Mutations in a minibinder against a polymerase beta nucleotidyltransferase domain-containing protein

The target is a polymerase beta nucleotidyltransferase domain-containing protein from Eubacteriales.

Target sequence: MVTDLRLNQNIIERVKSESVLLICNAMDKDIRKIILYGSCSRGDFSDDSDIDIALVVACDRMEINKYGDLLAEIATKLAADYLAIVNFVCLPEKEFEERREWYPYYKNIDREGVLLYGRQVL

Starting binder sequence: MLRGMSRRGRRELRRLFRAIARRLREILERLRNAIERARDRGRDQYELFYGRLYGRYVELLAEMEALQ

Predicted structure:
Amino acid sequence: MVTDLRLNQNIIERVKSESVLLICNAMDKDIRKIILYGSCSRGDFSDDSDIDIALVVACDRMEINKYGDLLAEIATKLAADYLAIVNFVCLPEKEFEERREWYPYYKNIDREGVLLYGRQVL
Amino acid sequence: MLRGMSRRGRRELRRLFRAIARRLREILERLRNAIERARDRGRDQYELFYGRLYGRYVELLAEMEALQ
């Protein structure tokens, strides 16, 4: 039974860990980076803030639509466990790498984000 | 779950269910606003995502209300 009814740091930490596990299982080789951003990454969240998570995926814009139902399912599991809204956004890897230095939305994710999962290509 | 609980314990559990239901209604309102914003901006994939999440929260709220 959920005992924390509003967002706090403990919920954020648990959501971070479970998001990594659930996303990596669901996307396998397509997932490249998982990035916490927004107020939770800055530390200025309130008790009703969303948890914003960016997913950098090795898919083009058309292909990532296949994950829509799965991401909603993961978000609803987390919502049921923690009463927290988790906003997943998929960013095609090529778009993110091309635009992260100049497109304001990607730039903010790149500058403020906390890397939760990332593959290094050797 | 309620079997064997004291009268005080049952009251506290019902208060928790009501608090959860109230919180879920707040979250549903935020999602409704997010859906409207996504629709207004023509962001179809965001509208679909938030719409699915809204539906799952409605189901959860119904489950909580059935327990009260």

All structures and binding outcomes are computed from models of the complex, not measured.

1. The binder's Leu53→Phe variant is compared with the parent, the best design so far, and its predicted binding is judged far better. Leu53, in helix 2, packs against target Ala75 and Thr76, and the larger ring also reaches Ala79, probably covering this flat patch of small side chains more fully. Binder Tyr46 gains a hydrogen bond to target Tyr105, and binder Phe49 trades target Ala72 for Asn87 and Phe88. The variant becomes the parent.

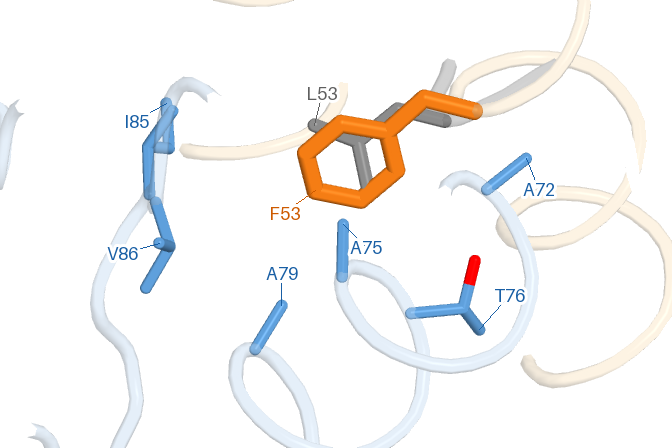
Leu53→Phe near target Ala75, Thr76 and Ala79, with the old side chain gray, the new one orange and target residues blue. These views use one predicted model apiece and draw its polar contacts as dashes; the text counts only contacts that most of the models share.

2. The binder is changed by Ile27→Leu, Tyr50→Met and Arg52→Asn, and predicted binding is severely impaired. In the parent, Ile27 rests on target Leu83 and Ile85, Tyr50 hydrogen-bonds to target Asn87, and Arg52 pairs with target Asp69. Methionine lacks the hydroxyl and asparagine the charge, but the variant has no reliable placement and the effects cannot be separated. The parent stays.

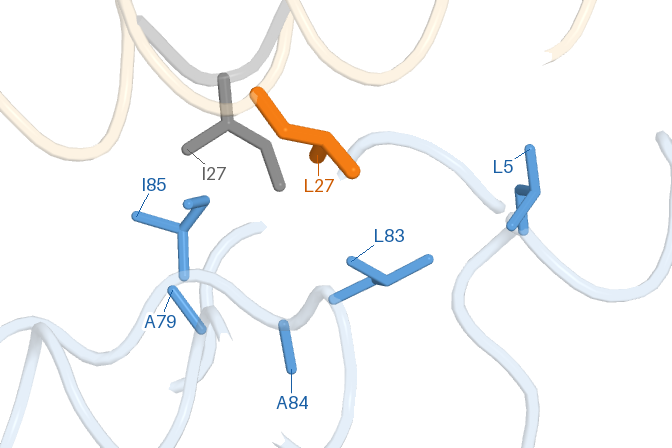
Ile27→Leu beside target Leu83 and Ile85.

3. With Ala19→His, Leu24→Val and Leu60→Phe, the binder is predicted to associate far less readily than the parent. Ala19 only grazes target Leu5, while Leu24 contacts target Leu83 and Leu60 contacts target Thr76. Shortening one side chain and enlarging the others may spoil the fit, although the model gives no dependable complex to inspect. None is kept.

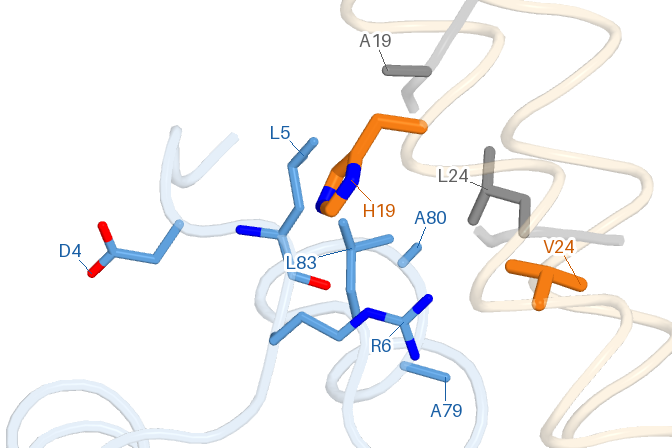
Ala19→His and Leu24→Val, overlaid on the parent's pose, near target Leu5 and Leu83.

4. Benchmarked against the parent, the Leu24→Met, Tyr46→Arg, Phe53→Tyr variant ranks about equally for predicted binding. Met24 makes less contact with target Leu83 than leucine does. Arg46 replaces the hydrogen bond to target Tyr105 with one to the Phe88 backbone. Tyr53 preserves the ring's packing, adds target Ile85, and hydrogen-bonds to the backbone of Ala75 and Val86. Binder Phe49 loses target Asn87 and Phe88, so gains and losses may cancel. The parent is retained.

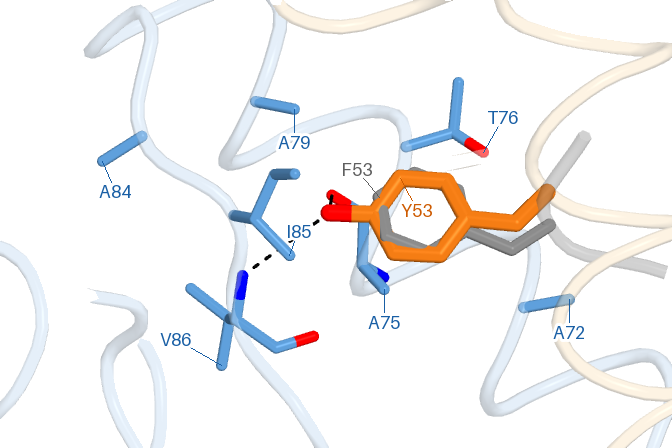
Phe53→Tyr among target Ala75, Thr76, Ala79, Ile85 and Val86.

5. In the Ile27→Leu variant, predicted recognition of the target is much poorer. The packing of this helix 1 position on target Leu83 and Ile85 gives way to an uncertain pose. Leucine is similarly hydrophobic but branches differently, which suggests a sensitivity to shape in this parent. The mutation could by itself account for variant 2, and it is not adopted.

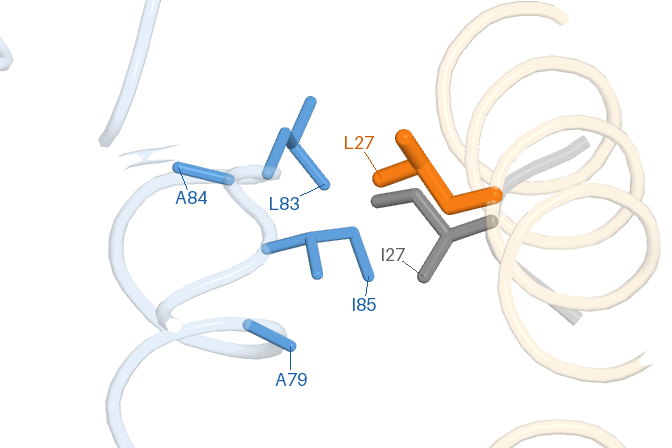
Ile27→Leu with target Ala79, Leu83, Ala84 and Ile85.

6. If Phe49→Val, Arg56→Tyr and Leu60→Ile are applied, binding is expected to fall sharply. The parent's Phe49 spans target Leu71, Ala75, Asn87 and Phe88, Arg56 forms a salt bridge with target Glu73, and Leu60 lies on target Thr76. Losing the ring and the charge plausibly matters, but no credible pose emerges and no single mutation can be blamed. The set is dropped.

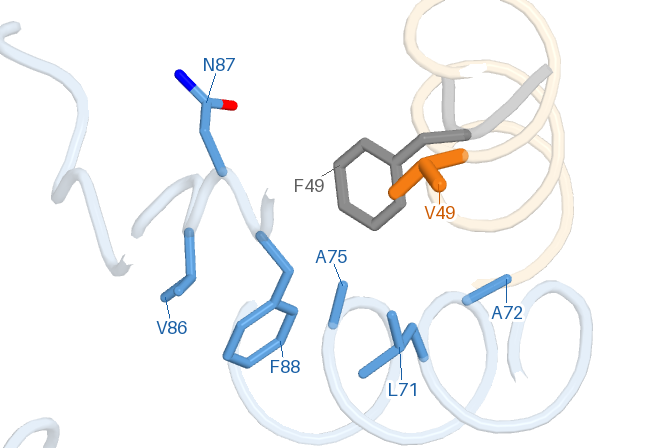
Phe49→Val, overlaid on the parent's pose, near target Leu71, Ala75, Asn87 and Phe88.

7. The Leu48→Lys variant is compared with the parent, and its predicted binding is judged far worse. Leu48 has no stable target contact, whereas lysine forms a salt bridge with target Asp69. The binder shifts, however: its Phe49 leaves target Leu71 for Thr76 and Ala79, and its Tyr46 loses target Tyr105. The new ion pair apparently fails to offset the displacement, and the parent stands.

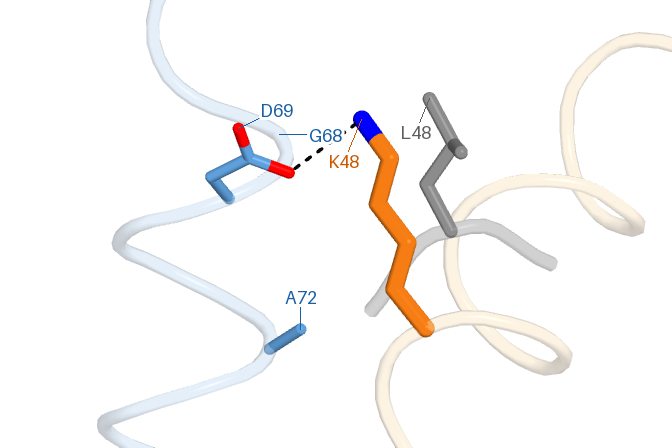
Leu48→Lys near target Gly68, Asp69 and Ala72, with the parent overlaid on the new pose.

8. The binder is changed by Leu24→Met alone, and predicted binding is enhanced. Methionine only brushes target Leu83, on which leucine packs, so the benefit is probably indirect. Binder Phe49 regains target Ala72, and binder Tyr57 gains a hydrogen bond to the target's Ala79 backbone and packing on Ala80, although binder Arg52 loses its salt bridge to Asp69. The flexible side chain may let helix 2 settle differently. This variant is the new parent.

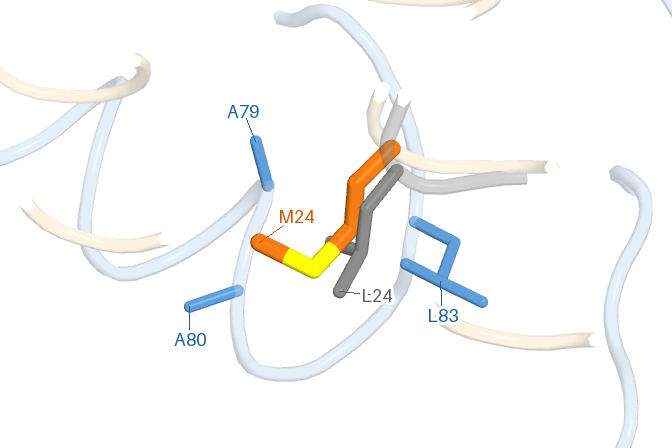
Leu24→Met near target Ala79, Ala80 and Leu83.

9. With Leu48→Lys on the Met24 background, the binder is predicted to associate about as readily as the parent. Leu48 here packs on target Asn65, and lysine again pairs with target Asp69. The pose shifts, and binder Tyr46 loses target Val89 and Tyr105. The contacts do not show why the outcome is milder than in variant 7, but the salt bridge brings no net gain in either case. Leu48 is kept.

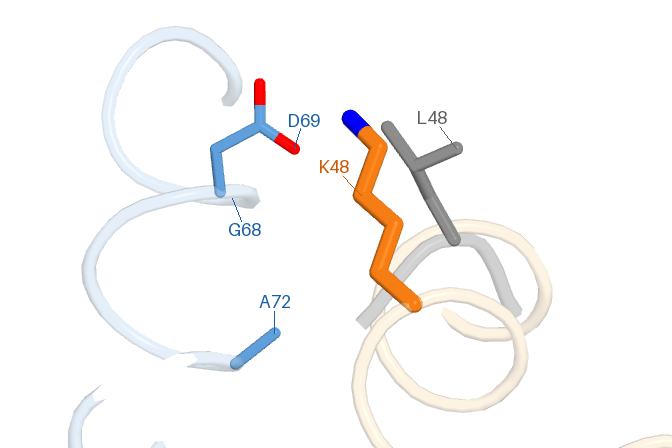
Leu48→Lys beside target Asp69 and Ala72, with the Met24 parent overlaid on the new pose.

10. Benchmarked against the parent, the Arg52→Leu, Arg56→Val, Tyr57→Leu variant ranks far lower for predicted binding. Arg52 packs on target Asp69, Arg56 pairs with that aspartate while lying across Ala72, Glu73 and Thr76, and Tyr57 hydrogen-bonds to the target's Ala79 backbone. Aliphatic replacements can supply neither polar interaction, which may explain why the pose becomes unreliable. The parent is unchanged.

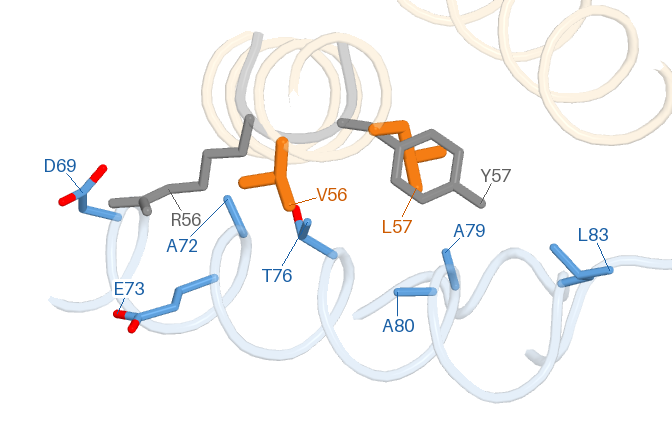
Arg56→Val and Tyr57→Leu, overlaid on the parent's pose, near target Asp69, Glu73, Thr76 and Ala79.

11. In the Leu16→Phe, Glu26→Asp, Phe53→Tyr variant, predicted recognition is much poorer, with no well-defined complex. Leu16 lightly touches target Met1 and Val2, and Glu26 forms a salt bridge with target Arg6 that the shorter aspartate may struggle to reach. Tyr53 retains its packing on target Ala75, Thr76 and Ala79 in variant 4, so the other mutations or the combination may be responsible. None is carried forward.

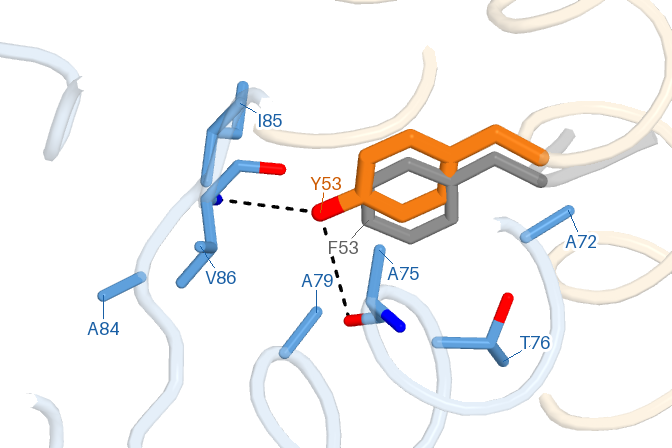
Phe53→Tyr near target Ala75, Thr76 and Ala79.

12. If Arg30→Gln, Tyr46→Leu and Phe53→Glu are applied, binding is expected to drop steeply. Glutamine cannot reproduce the salt bridges from Arg30 to target Asp48 and Asp50, and leucine cannot hydrogen-bond to target Tyr105. Glutamate brings a charge to the largely nonpolar patch that Phe53 covers. Any of these could contribute, and the model cannot place the binder with confidence. The parent remains.

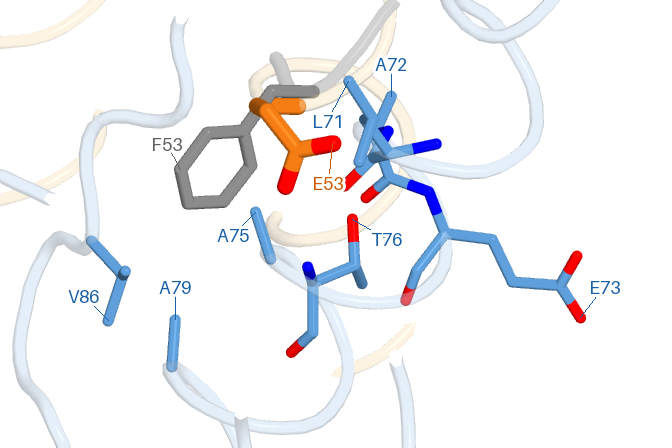
Phe53→Glu, overlaid on the parent's pose, facing target Ala75, Thr76 and Ala79.

13. The Ile27→Leu, Ala34→Lys, Arg52→Leu variant is compared with the parent, and its predicted binding is judged better. Leu27 preserves the packing on target Leu83 and Ile85, and Leu52 preserves that on target Asp69. Ala34 has no persistent contact, but Lys34 reaches target Asp50 with its charge and Ile85 with its aliphatic stem. This is a plausible source of the gain, though no variant isolates it. Leu27, harmful in variant 5, is accommodated alongside Met24, Lys34 and Leu52. All three mutations enter the parent.

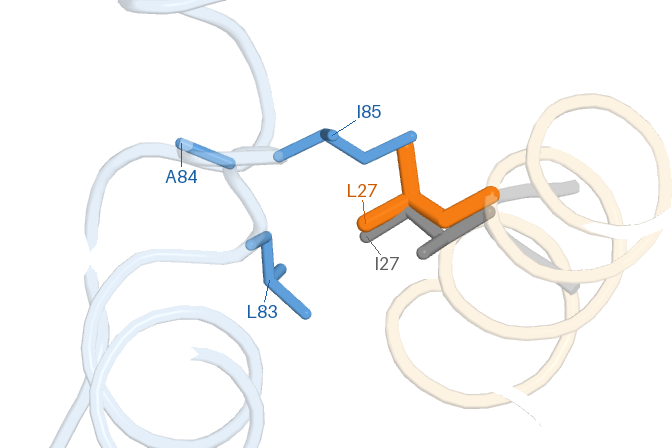
Ile27→Leu against target Leu83, Ala84 and Ile85.

14. The binder is changed by Gly42→Gln, and predicted binding is strongly impaired. Neither residue at this loop position makes lasting contact with the target. Nevertheless the pose moves, separating binder Gln45 from target Cys90, breaking the salt bridge from binder Arg30 to target Asp48, and bringing binder Arg41 near the like-charged target Arg61. Glycine may permit a turn that keeps both helices in position, and it is retained.

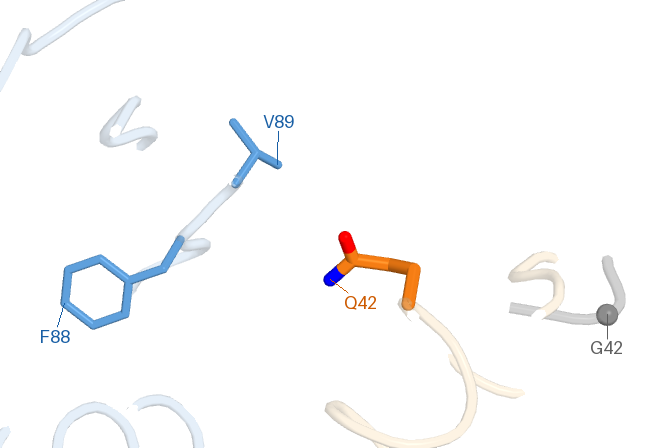
Gly42→Gln near target Phe88 and Val89, with the parent overlaid on the new pose.

15. With Arg14→His, the binder is predicted to associate about as readily as the parent. This helix 1 position has no consistent target contact before or after, which probably explains why the charge is dispensable. The mutation is not kept.

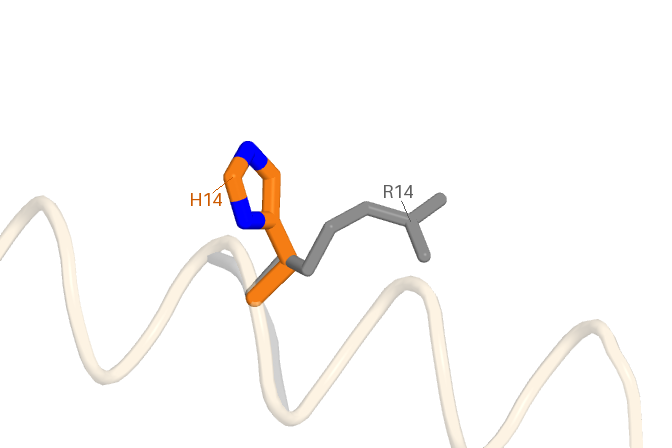
Arg14→His, with no target residue close enough to be drawn.

16. Benchmarked against the parent, the Phe49→Ala variant ranks far lower for predicted binding. The ring packs between the target's helix (Leu71, Ala72, Ala75) and strand (Asn87, Phe88), whereas alanine scarcely reaches Ala72. Binder Gln45 and Tyr46 also lose target Cys90 and Val89, respectively. Phe49 thus appears to anchor this end of helix 2, consistent with variant 6, and it stays.

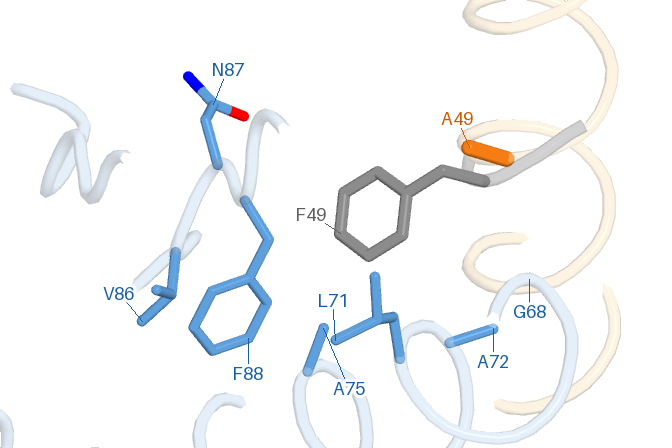
Phe49→Ala among target Leu71, Ala72, Ala75, Asn87 and Phe88.

17. In the Arg23→His variant, predicted recognition is poorer. Arg23 hydrogen-bonds to the target's Leu5 backbone and pairs with Asp48, despite lying near the positive Arg6. Histidine still packs on target Leu83 and hydrogen-bonds to its backbone, but both Arg23 interactions vanish, as does the salt bridge from binder Arg30 to Asp48. Arginine's reach and charge seem to suit this acidic loop better, and the parent is kept.

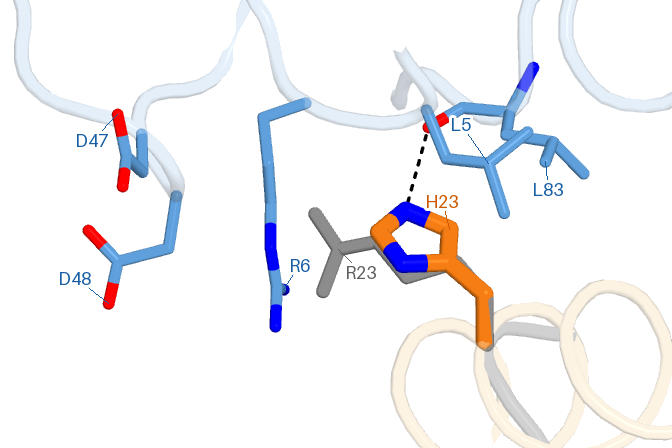
Arg23→His near target Leu5, Arg6, Asp48 and Leu83.

18. If Tyr46→Phe is applied, binding is expected to stay about level. The ring still packs on target Val89, and the hydrogen bond to target Tyr105 disappears with the hydroxyl, suggesting that this bond contributes little. Tyr46 remains in the parent.

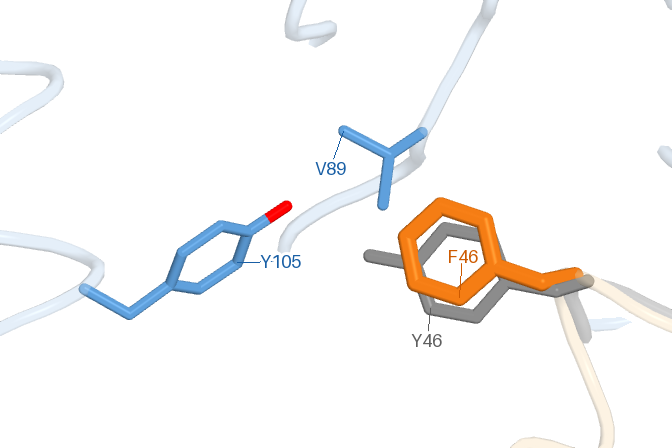
Tyr46→Phe beside target Val89 and Tyr105.

19. The Arg3→Glu, Arg7→Pro, Leu31→Ile variant is compared with the parent, and its predicted binding is judged equivalent. Positions 3 and 7 stay out of regular contact with the target, and Ile31 packs on target Ile85 as leucine does. Binder Phe49 loses its contact with target Asn87 at no evident cost. The mutations are not adopted.

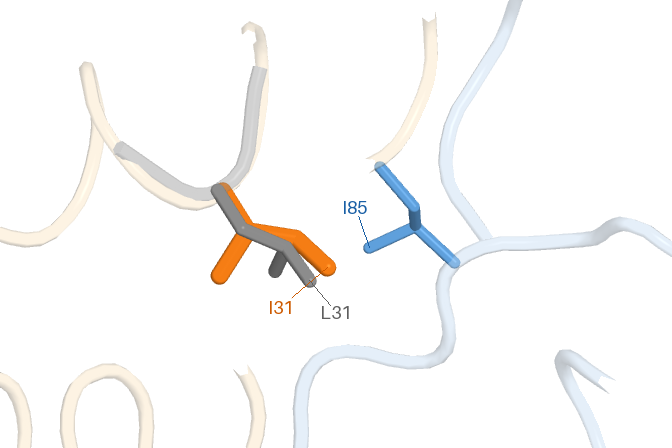
Leu31→Ile against target Ile85.

Variant 13 is the best design overall, with a confidently modelled interface and far better predicted binding than the starting binder. It carries Leu24→Met, Ile27→Leu, Ala34→Lys, Arg52→Leu and Leu53→Phe.

Final binder sequence: MLRGMSRRGRRELRRLFRAIARRMRELLERLRNKIERARDRGRDQYELFYGLFYGRYVELLAEMEALQ

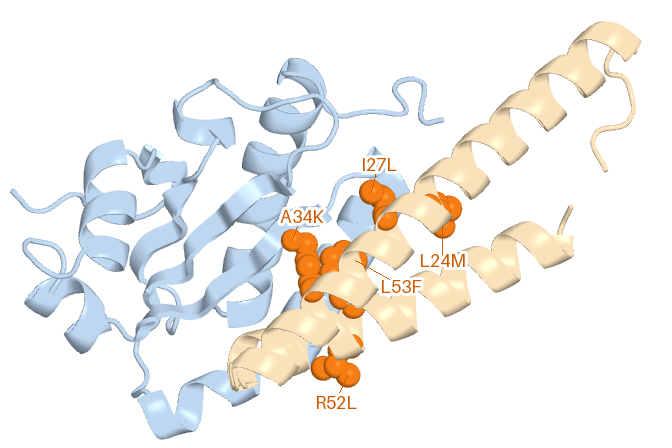
The final complex, with the target pale blue, the binder pale orange and side chains that differ from the start as orange spheres.

The predictions favor large aromatic side chains on binder helix 2, with Phe49 between the target's helix and strand and Phe53 over target Ala75, Thr76 and Ala79. Binder Tyr50, Arg56 and Tyr57 add polar contacts to target Asn87, Asp69 and the Ala79 backbone, although none is tested alone. On helix 1, they favor long basic residues at 23, 30 and 34 facing target Asp48 and Asp50, Glu26 opposite target Arg6, aliphatic residues at 27 and 31 on the target's Leu83 and Ile85 patch, and methionine at 24. Binder positions 3, 7 and 14 and the Tyr46 hydroxyl appear tolerant of change. The predictions argue against shrinking Phe49, shortening Arg23, replacing Gly42 with a residue such as glutamine, or adding a salt bridge at 48 that displaces the binder. Even a conservative exchange at 27 depends on the surrounding sequence.